The target is coenzyme PQQ synthesis protein D (PqqD) from Actinomycetes: METFLRSELELAVTEYGAVLLDLRDGQYWQLSRTAARVVQALRDGRGRDGAVADLTSHFDVAVERARQDVDTLLDELRSAGLAVR

The starting binder is a nanobody: DVQLVESGGGLVQPGGSLRLSCAYSGSIFFIESMDWYRQAPGKERELVAGIDSPGFDYADSTNYADSVKGRFTISRDSAKNTVYLQMNSLKPEDTAVYYCNALYLRLRGPYNYWGQGTQVTVSS

Predicted structure:
């Protein structure tokens, strides 16, 4: 089952990280710049696998480690109510 | 729980070199920056070097205290969850306990964590 971000979220990359804004209630969620790249891959429709590919292309990490780290971030997004499925 | 573990300290002669390591736990997505601080006896803890999260480009953003520029280099090995401080041309005034500090950005707020410290002693 493919993971999707909830609708009505805006992502802003900042000098010190990134912020994900919930447009329905104005809540803000902090992300590292690296985590923001995963969120952007989901927003671009490249999915979990696209996010993993981005990490393995730009970081010195094995693909299995990249998959684990992406899955951890997706779980946090789900727990916060920011992702469906 | 987050754990930061420094290692690599020791006794070295002036002009020598040491490499400190700071091993951290958790996903690379949660760390925004890592810093090395030091504290000499009777002095306040001071920033030595810092490295920020790399994002999608390969370039880390680094910064250094003026007193160590050109002699110390901070670097990251994401595969090993470790940040390094390479210390060259060591001087007696570099003698201190060196501490690793990490800023974690989690969805529920930022968290700062400190390691236990590792002693560096530079003496003839």
């Amino acid at each position: 089952m493919e993971t999707f971000l909830r609708s009505e979220l805006e992502l802003a990359v900042t000098e010190y990280g990134a912020v994900l804004l919930d447009l329905r209630d104005g809540q803000y969620w902090q992300l590292s710049r690296t985590a923001a790249r995963v969120v952007q891959a989901l927003r671009d429709g490249r999915g979990r696998d696209g996010a993993v590919a981005d990490l393995t292309s730009h970081f010195d990490v094995a693909v299995e480690r990249a998959r684990q780290d992406v899955d951890t971030l997706l779980d946090e997004l789900r727990s916060a109510g920011l992702a469906v499925r | 729980d987050v754990q930061l573990v420094e290692s690599g300290g020791g006794l070295v002669q002036p002009g020598g070199s040491l490499r400190l390591s700071c091993a951290y736990s958790g996903s690379i997505f949660f760390i925004e920056s890592m810093d090395w601080y030091r504290q000499a006896p009777g002095k306040e803890r001071e920033l030595v070097a810092g490295i920020d999260s790399p994002g999608f480009d390969y370039a880390d953003s680094t910064n250094y205290a003026d007193s160590v520029k050109g002699r110390f280099t901070i670097s990251r090995d994401s595969a090993k969850n470790t940040v390094y401080l390479q210390m060259n041309s060591l001087k007696p005034e570099d003698t201190a306990v060196y501490y690793c500090n990490a800023l974690y950005l989690r969805l529920r707020g930022p968290y700062n964590y400190w390691g236990q410290g590792t002693q560096v002693t530079v003496s003839s």

The site on PqqD combines a strand (W29 to L31), the adjoining S32 and a helical surface. There A35, V38, L55 and L73 form a hydrophobic patch, bordered by R33, D69 and E76. The nanobody sets F29 of CDR1 on this patch, with CDR3 along the strand and CDR2 near target T34 and R37.

All structures and binding effects here are computed, not measured. Numbering is sequential along each chain, and the parent is the best design so far.

## Mutant 1: position 105

L105->W, in CDR3, leaves predicted binding about the same. The tryptophan keeps leucine's packing against target L31 and S32, adding Q30 and a backbone hydrogen bond to S32. Binder F29, however, loses its own bond to S32 and shifts away from target A35 and V38, so the changes may cancel.

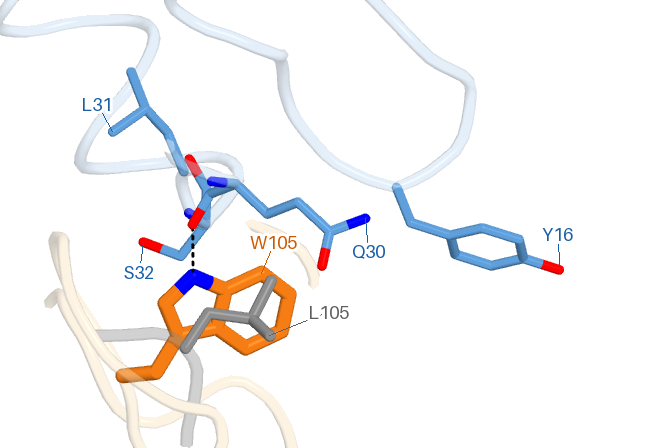
L105->W beside target Q30, L31 and S32, with the old side chain gray, the new one orange and the target blue. Here and below, any dashes link polar atoms that lie close in one sampled model; the text goes by what most predictions agree on, which may be fewer bonds.

## Mutant 2: position 53

S53->G, in CDR2, makes little predicted difference. The serine's hydrogen bond to target T34 goes, while binder F56 picks up contacts with target R33 and R37. That bond seems dispensable.

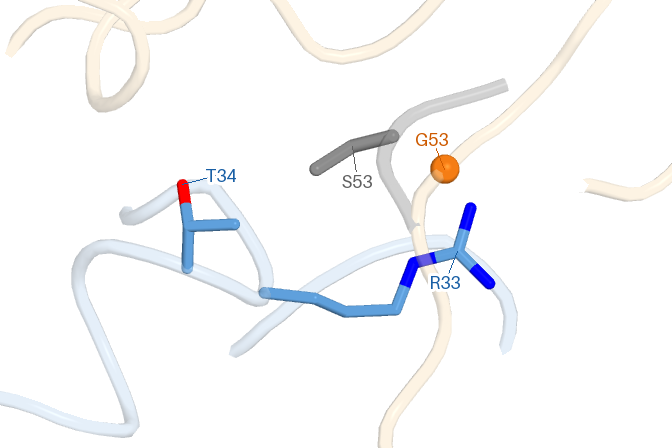
S53->G near target R33 and T34.

## Mutant 3: position 26

With G26->Y, in CDR1, the nanobody is predicted to bind more weakly. The glycine only grazes target R65, and the mutant has no reliable pose to inspect. The loop may need glycine's flexibility or lack room for a ring.

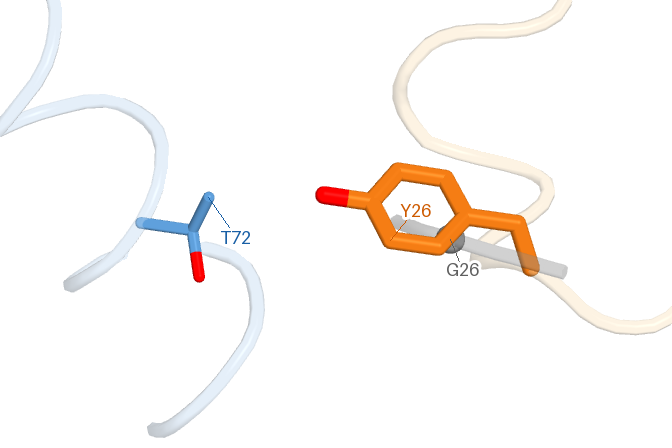
G26->Y near target T72.

## Mutant 4: positions 29, 53 and 109

Together, F29->P, S53->Y and G109->D are predicted to weaken binding, and the model cannot place the nanobody with confidence. Proline removes both the ring on the hydrophobic patch and the backbone NH, possibly costing the bond to target S32. But the tyrosine near target T34, or the aspartate near Q30, could also be responsible.

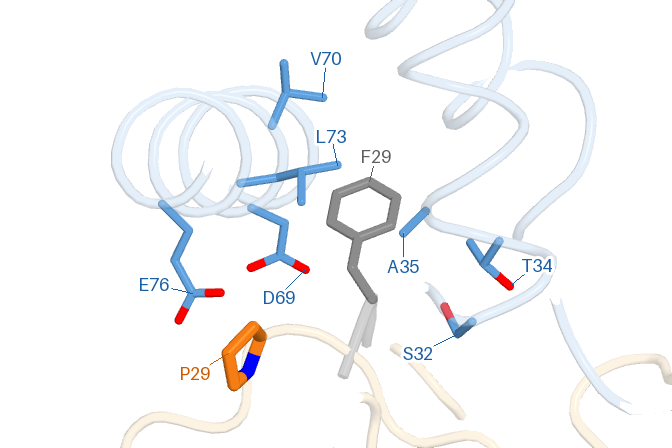
F29->P overlaid on the parent's pose, among target S32, T34, A35, D69 and L73.

## Mutant 5: position 29

The F29->Y mutant is predicted to bind more weakly. Its pose is uncertain, but the parent's ring lies against target A35, V38, L55 and L73, where an added hydroxyl would plausibly be crowded and costly to bury.

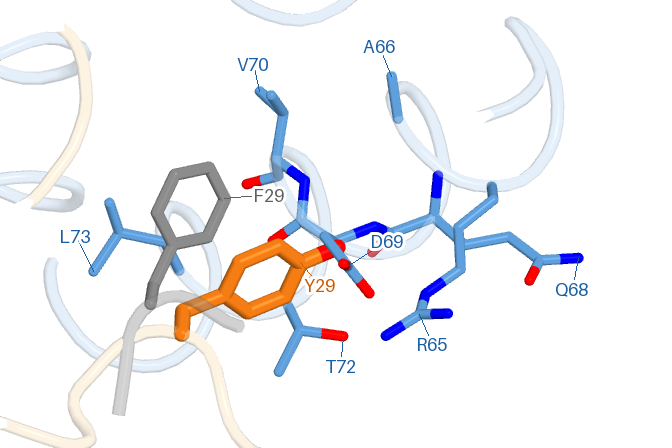
F29->Y superimposed on the parent's pose, near target D69, V70 and L73.

## Mutant 6: position 53

Weaker binding is predicted for S53->R, with no dependable pose. The serine sits against target T34, and a long, positive side chain there may be cramped or repelled by neighbouring R33.

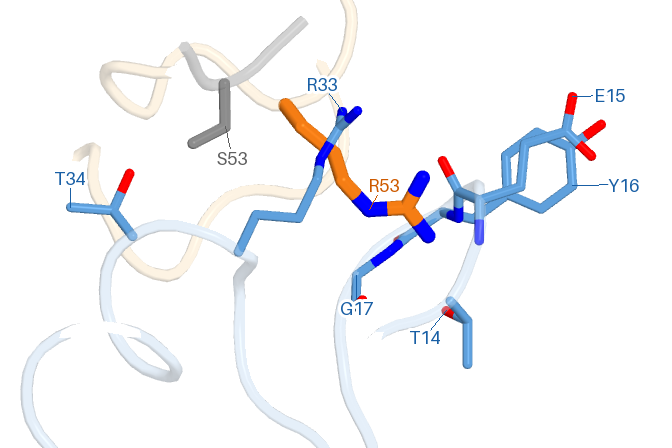
S53->R placed on the parent's pose, near target Y16, R33 and T34.

## Mutant 7: position 105

L105->I is predicted to bind more tightly and becomes the parent. Isoleucine keeps target L31 and S32 and adds Q30. Binder L107 now makes a main-chain hydrogen bond with target Q30, while binder I28 gains packing on target L55 and a backbone bond to D69.

Tryptophan also reached Q30, so that contact alone is an unlikely explanation. Beta-branched residues favor an extended backbone, which may help CDR3 pair with the target's strand.

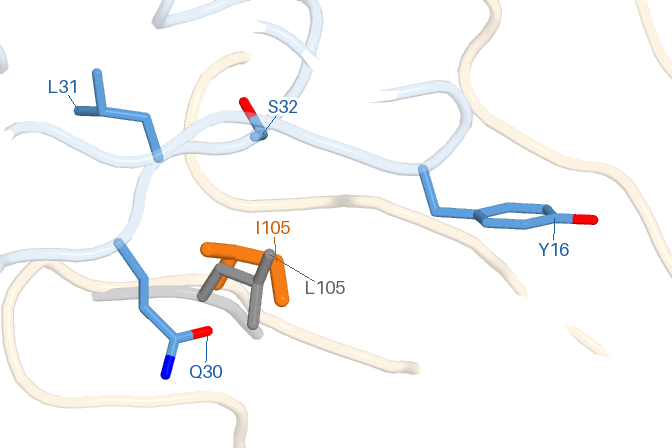
L105->I beside target Q30, L31 and S32.

## Mutant 8: position 29

With F29->I, the nanobody is predicted to bind much more tightly, and this mutation is carried forward too. Isoleucine gives up target L55 and V70 but retains T34, A35, V38, D69, L73 and the backbone bond to S32.

Its neighbours gain: binder S27 hydrogen-bonds to target D69, binder F30 packs against target L73, and framework A79 makes a main-chain bond with target D60. The smaller side chain probably lets the nanobody settle closer.

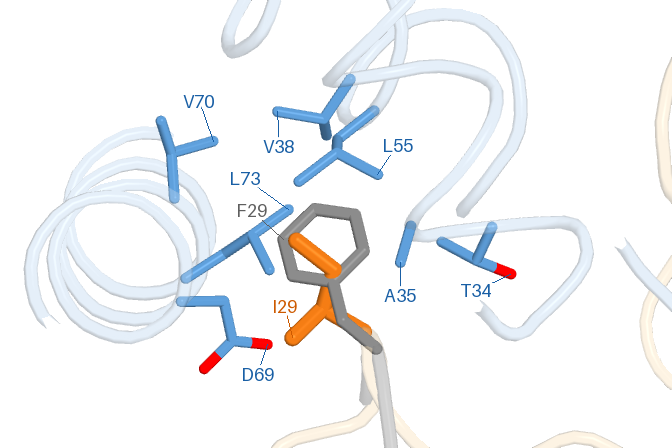
F29->I among target A35, V38, L55, V70 and L73.

## Mutant 9: positions 29, 106 and 107

The combination I29->L, R106->L and L107->T is predicted to bind more weakly. Leucine at 29 trades target A35 for L55 and V70. Position 106 loses its salt bridge to target E76, and the shorter threonine at 107 keeps target W29 and Q30 but no longer reaches E76 or L77. Any of these could contribute.

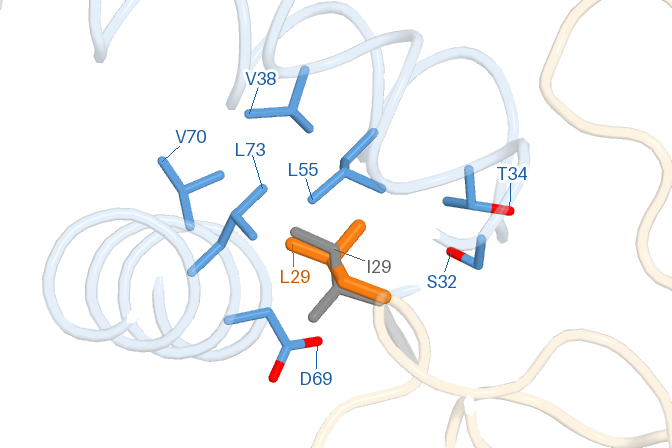
I29->L among target T34, V38, L55, V70 and L73.

## Mutant 10: position 55

Predicted binding hardly moves with G55->A. Either residue merely brushes target R33, so this part of CDR2 seems to accept a methyl group without profiting from it.

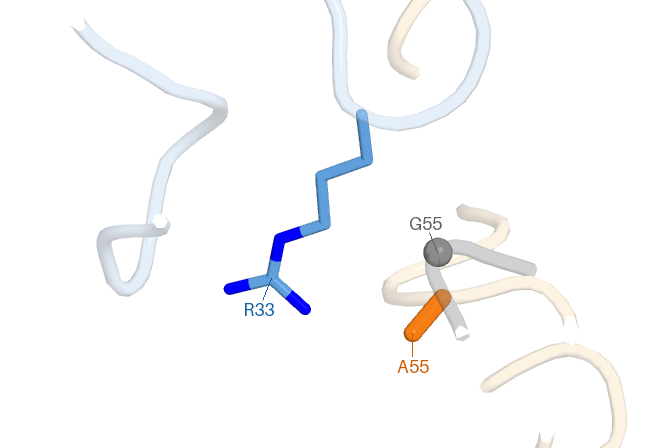
G55->A near target R33.

## Mutant 11: position 56

F56->S is predicted to bind about as well as the parent. Most of the packing against target R37 disappears with the ring, which suggests that this contact contributes little.

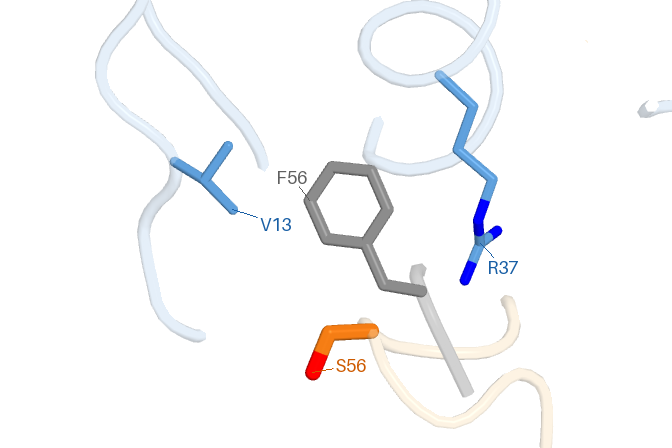
F56->S near target V13 and R37.

## Mutant 12: position 29

For I29->Y, the prediction is much weaker binding. Tyrosine reaches target L55 and V70 but loses L73. Binder F30 also leaves target L73, and the backbone bonds from binder I28 to target D69 and from binder A79 to target D60 break. The ring appears to wedge the surfaces apart, undoing much of isoleucine's fit.

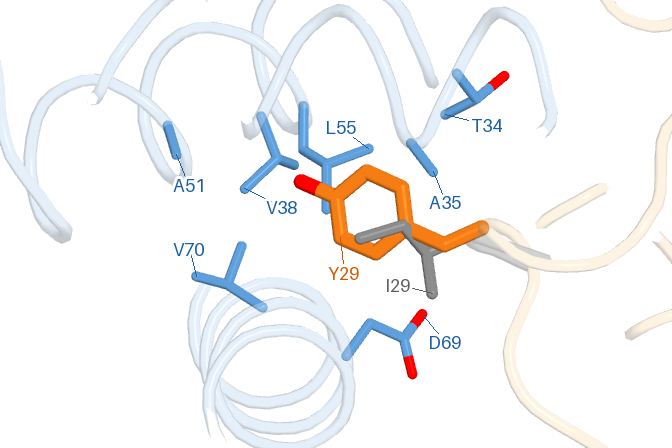
I29->Y among target A35, V38, L55 and V70.

## Mutant 13: positions 32, 58 and 109

The mutant carrying E32->L, Y58->H and G109->F is predicted to bind far more weakly. Binder E32 had packed against target Y16 and held R33 through a salt bridge and a hydrogen bond to its backbone. Leucine can make neither bond. The other two positions were barely in contact, so the glutamate's loss is the likeliest cause, though it is not tested alone.

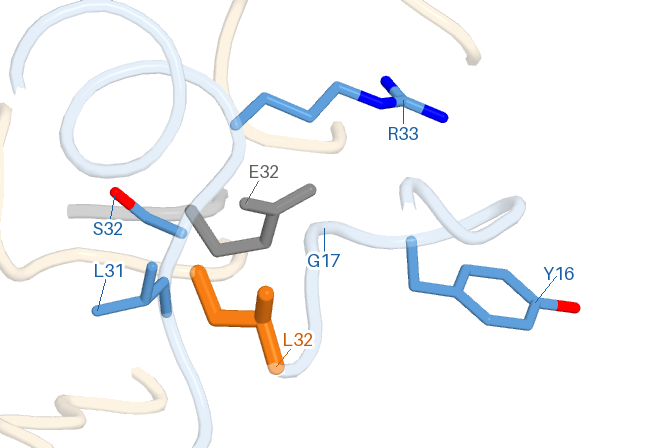
E32->L near target Y16, S32 and R33.

## Mutant 14: position 57

D57->N has no appreciable effect on predicted binding. The aspartate has no stable target contact, and the asparagine only skims target R37. Binder F56 gains packing against target A36 and Q40, to no evident benefit.

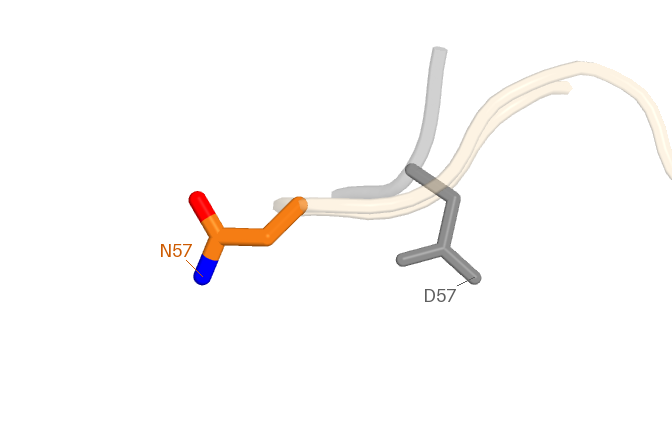
D57->N, with no target residue close enough to draw.

## Mutant 15: position 53

S53->T leaves the predicted affinity essentially unchanged. In this parent the serine lies only loosely against target R33 and T34, whereas threonine packs against target F59. Small residues seem interchangeable here.

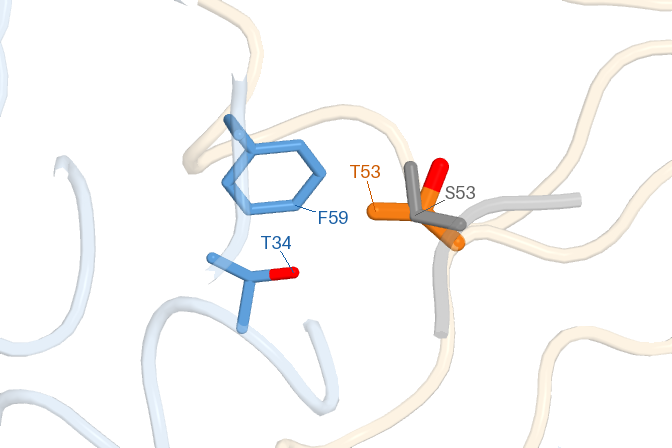
S53->T near target T34 and F59.

## Mutant 16: positions 53, 57 and 106

Combining S53->G, D57->N and R106->S gives a mutant predicted to bind more tightly, and all three are kept. Neither CDR2 position holds a steady contact, while the serine at 106 replaces the salt bridge to target E76 with a hydrogen bond. CDR1 readjusts: binder G26 gains a backbone bond to target R65, and binder I29 gains L55 and a backbone bond to D69 while losing V38.

The two CDR2 mutations were each neutral alone, which points toward R106->S, but the three may act together.

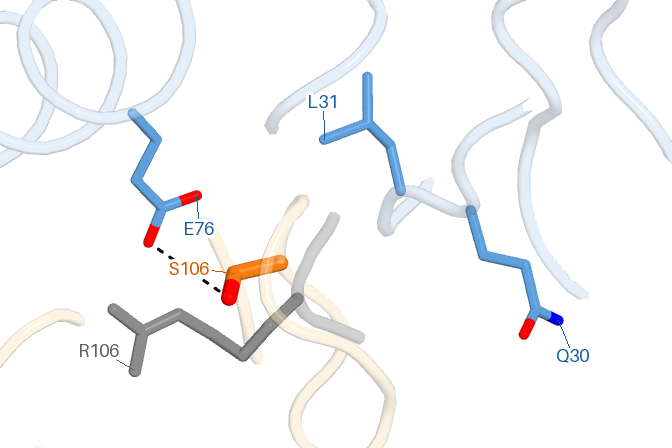
R106->S near target Q30, L31 and E76.

## The resulting design

The best design carries F29->I, S53->G, D57->N, L105->I and R106->S: DVQLVESGGGLVQPGGSLRLSCAYSGSIIFIESMDWYRQAPGKERELVAGIDGPGFNYADSTNYADSVKGRFTISRDSAKNTVYLQMNSLKPEDTAVYYCNALYISLRGPYNYWGQGTQVTVSS

It is predicted to bind much more tightly than the starting nanobody, with a confidently modelled interface.

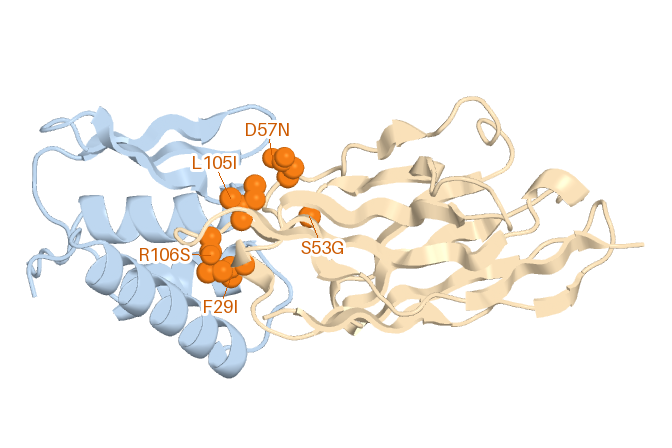
The final complex, with the target pale blue, the binder pale orange and the mutated side chains as orange spheres.

## What PqqD wants from a binder

The predictions favor a compact, branched hydrophobe at binder position 29, seated on the patch around target A35 and L55, with F30 covering L73. Isoleucine does best among those tried, whereas tyrosine is disfavored in both backgrounds. In CDR3 they favor isoleucine at 105 along the target's strand, with L107 against target W29 and L77. Both isoleucines seem to help by improving their neighbours' fit, including backbone hydrogen bonds.

Around this core, the models support keeping binder E32 paired with target R33 and offering target E76 polar partners, here S106 and R108. Positions 55 to 57 tolerate the changes tried. Position 53 is best kept small, and the predictions argue against arginine there or a bulky replacement for G26.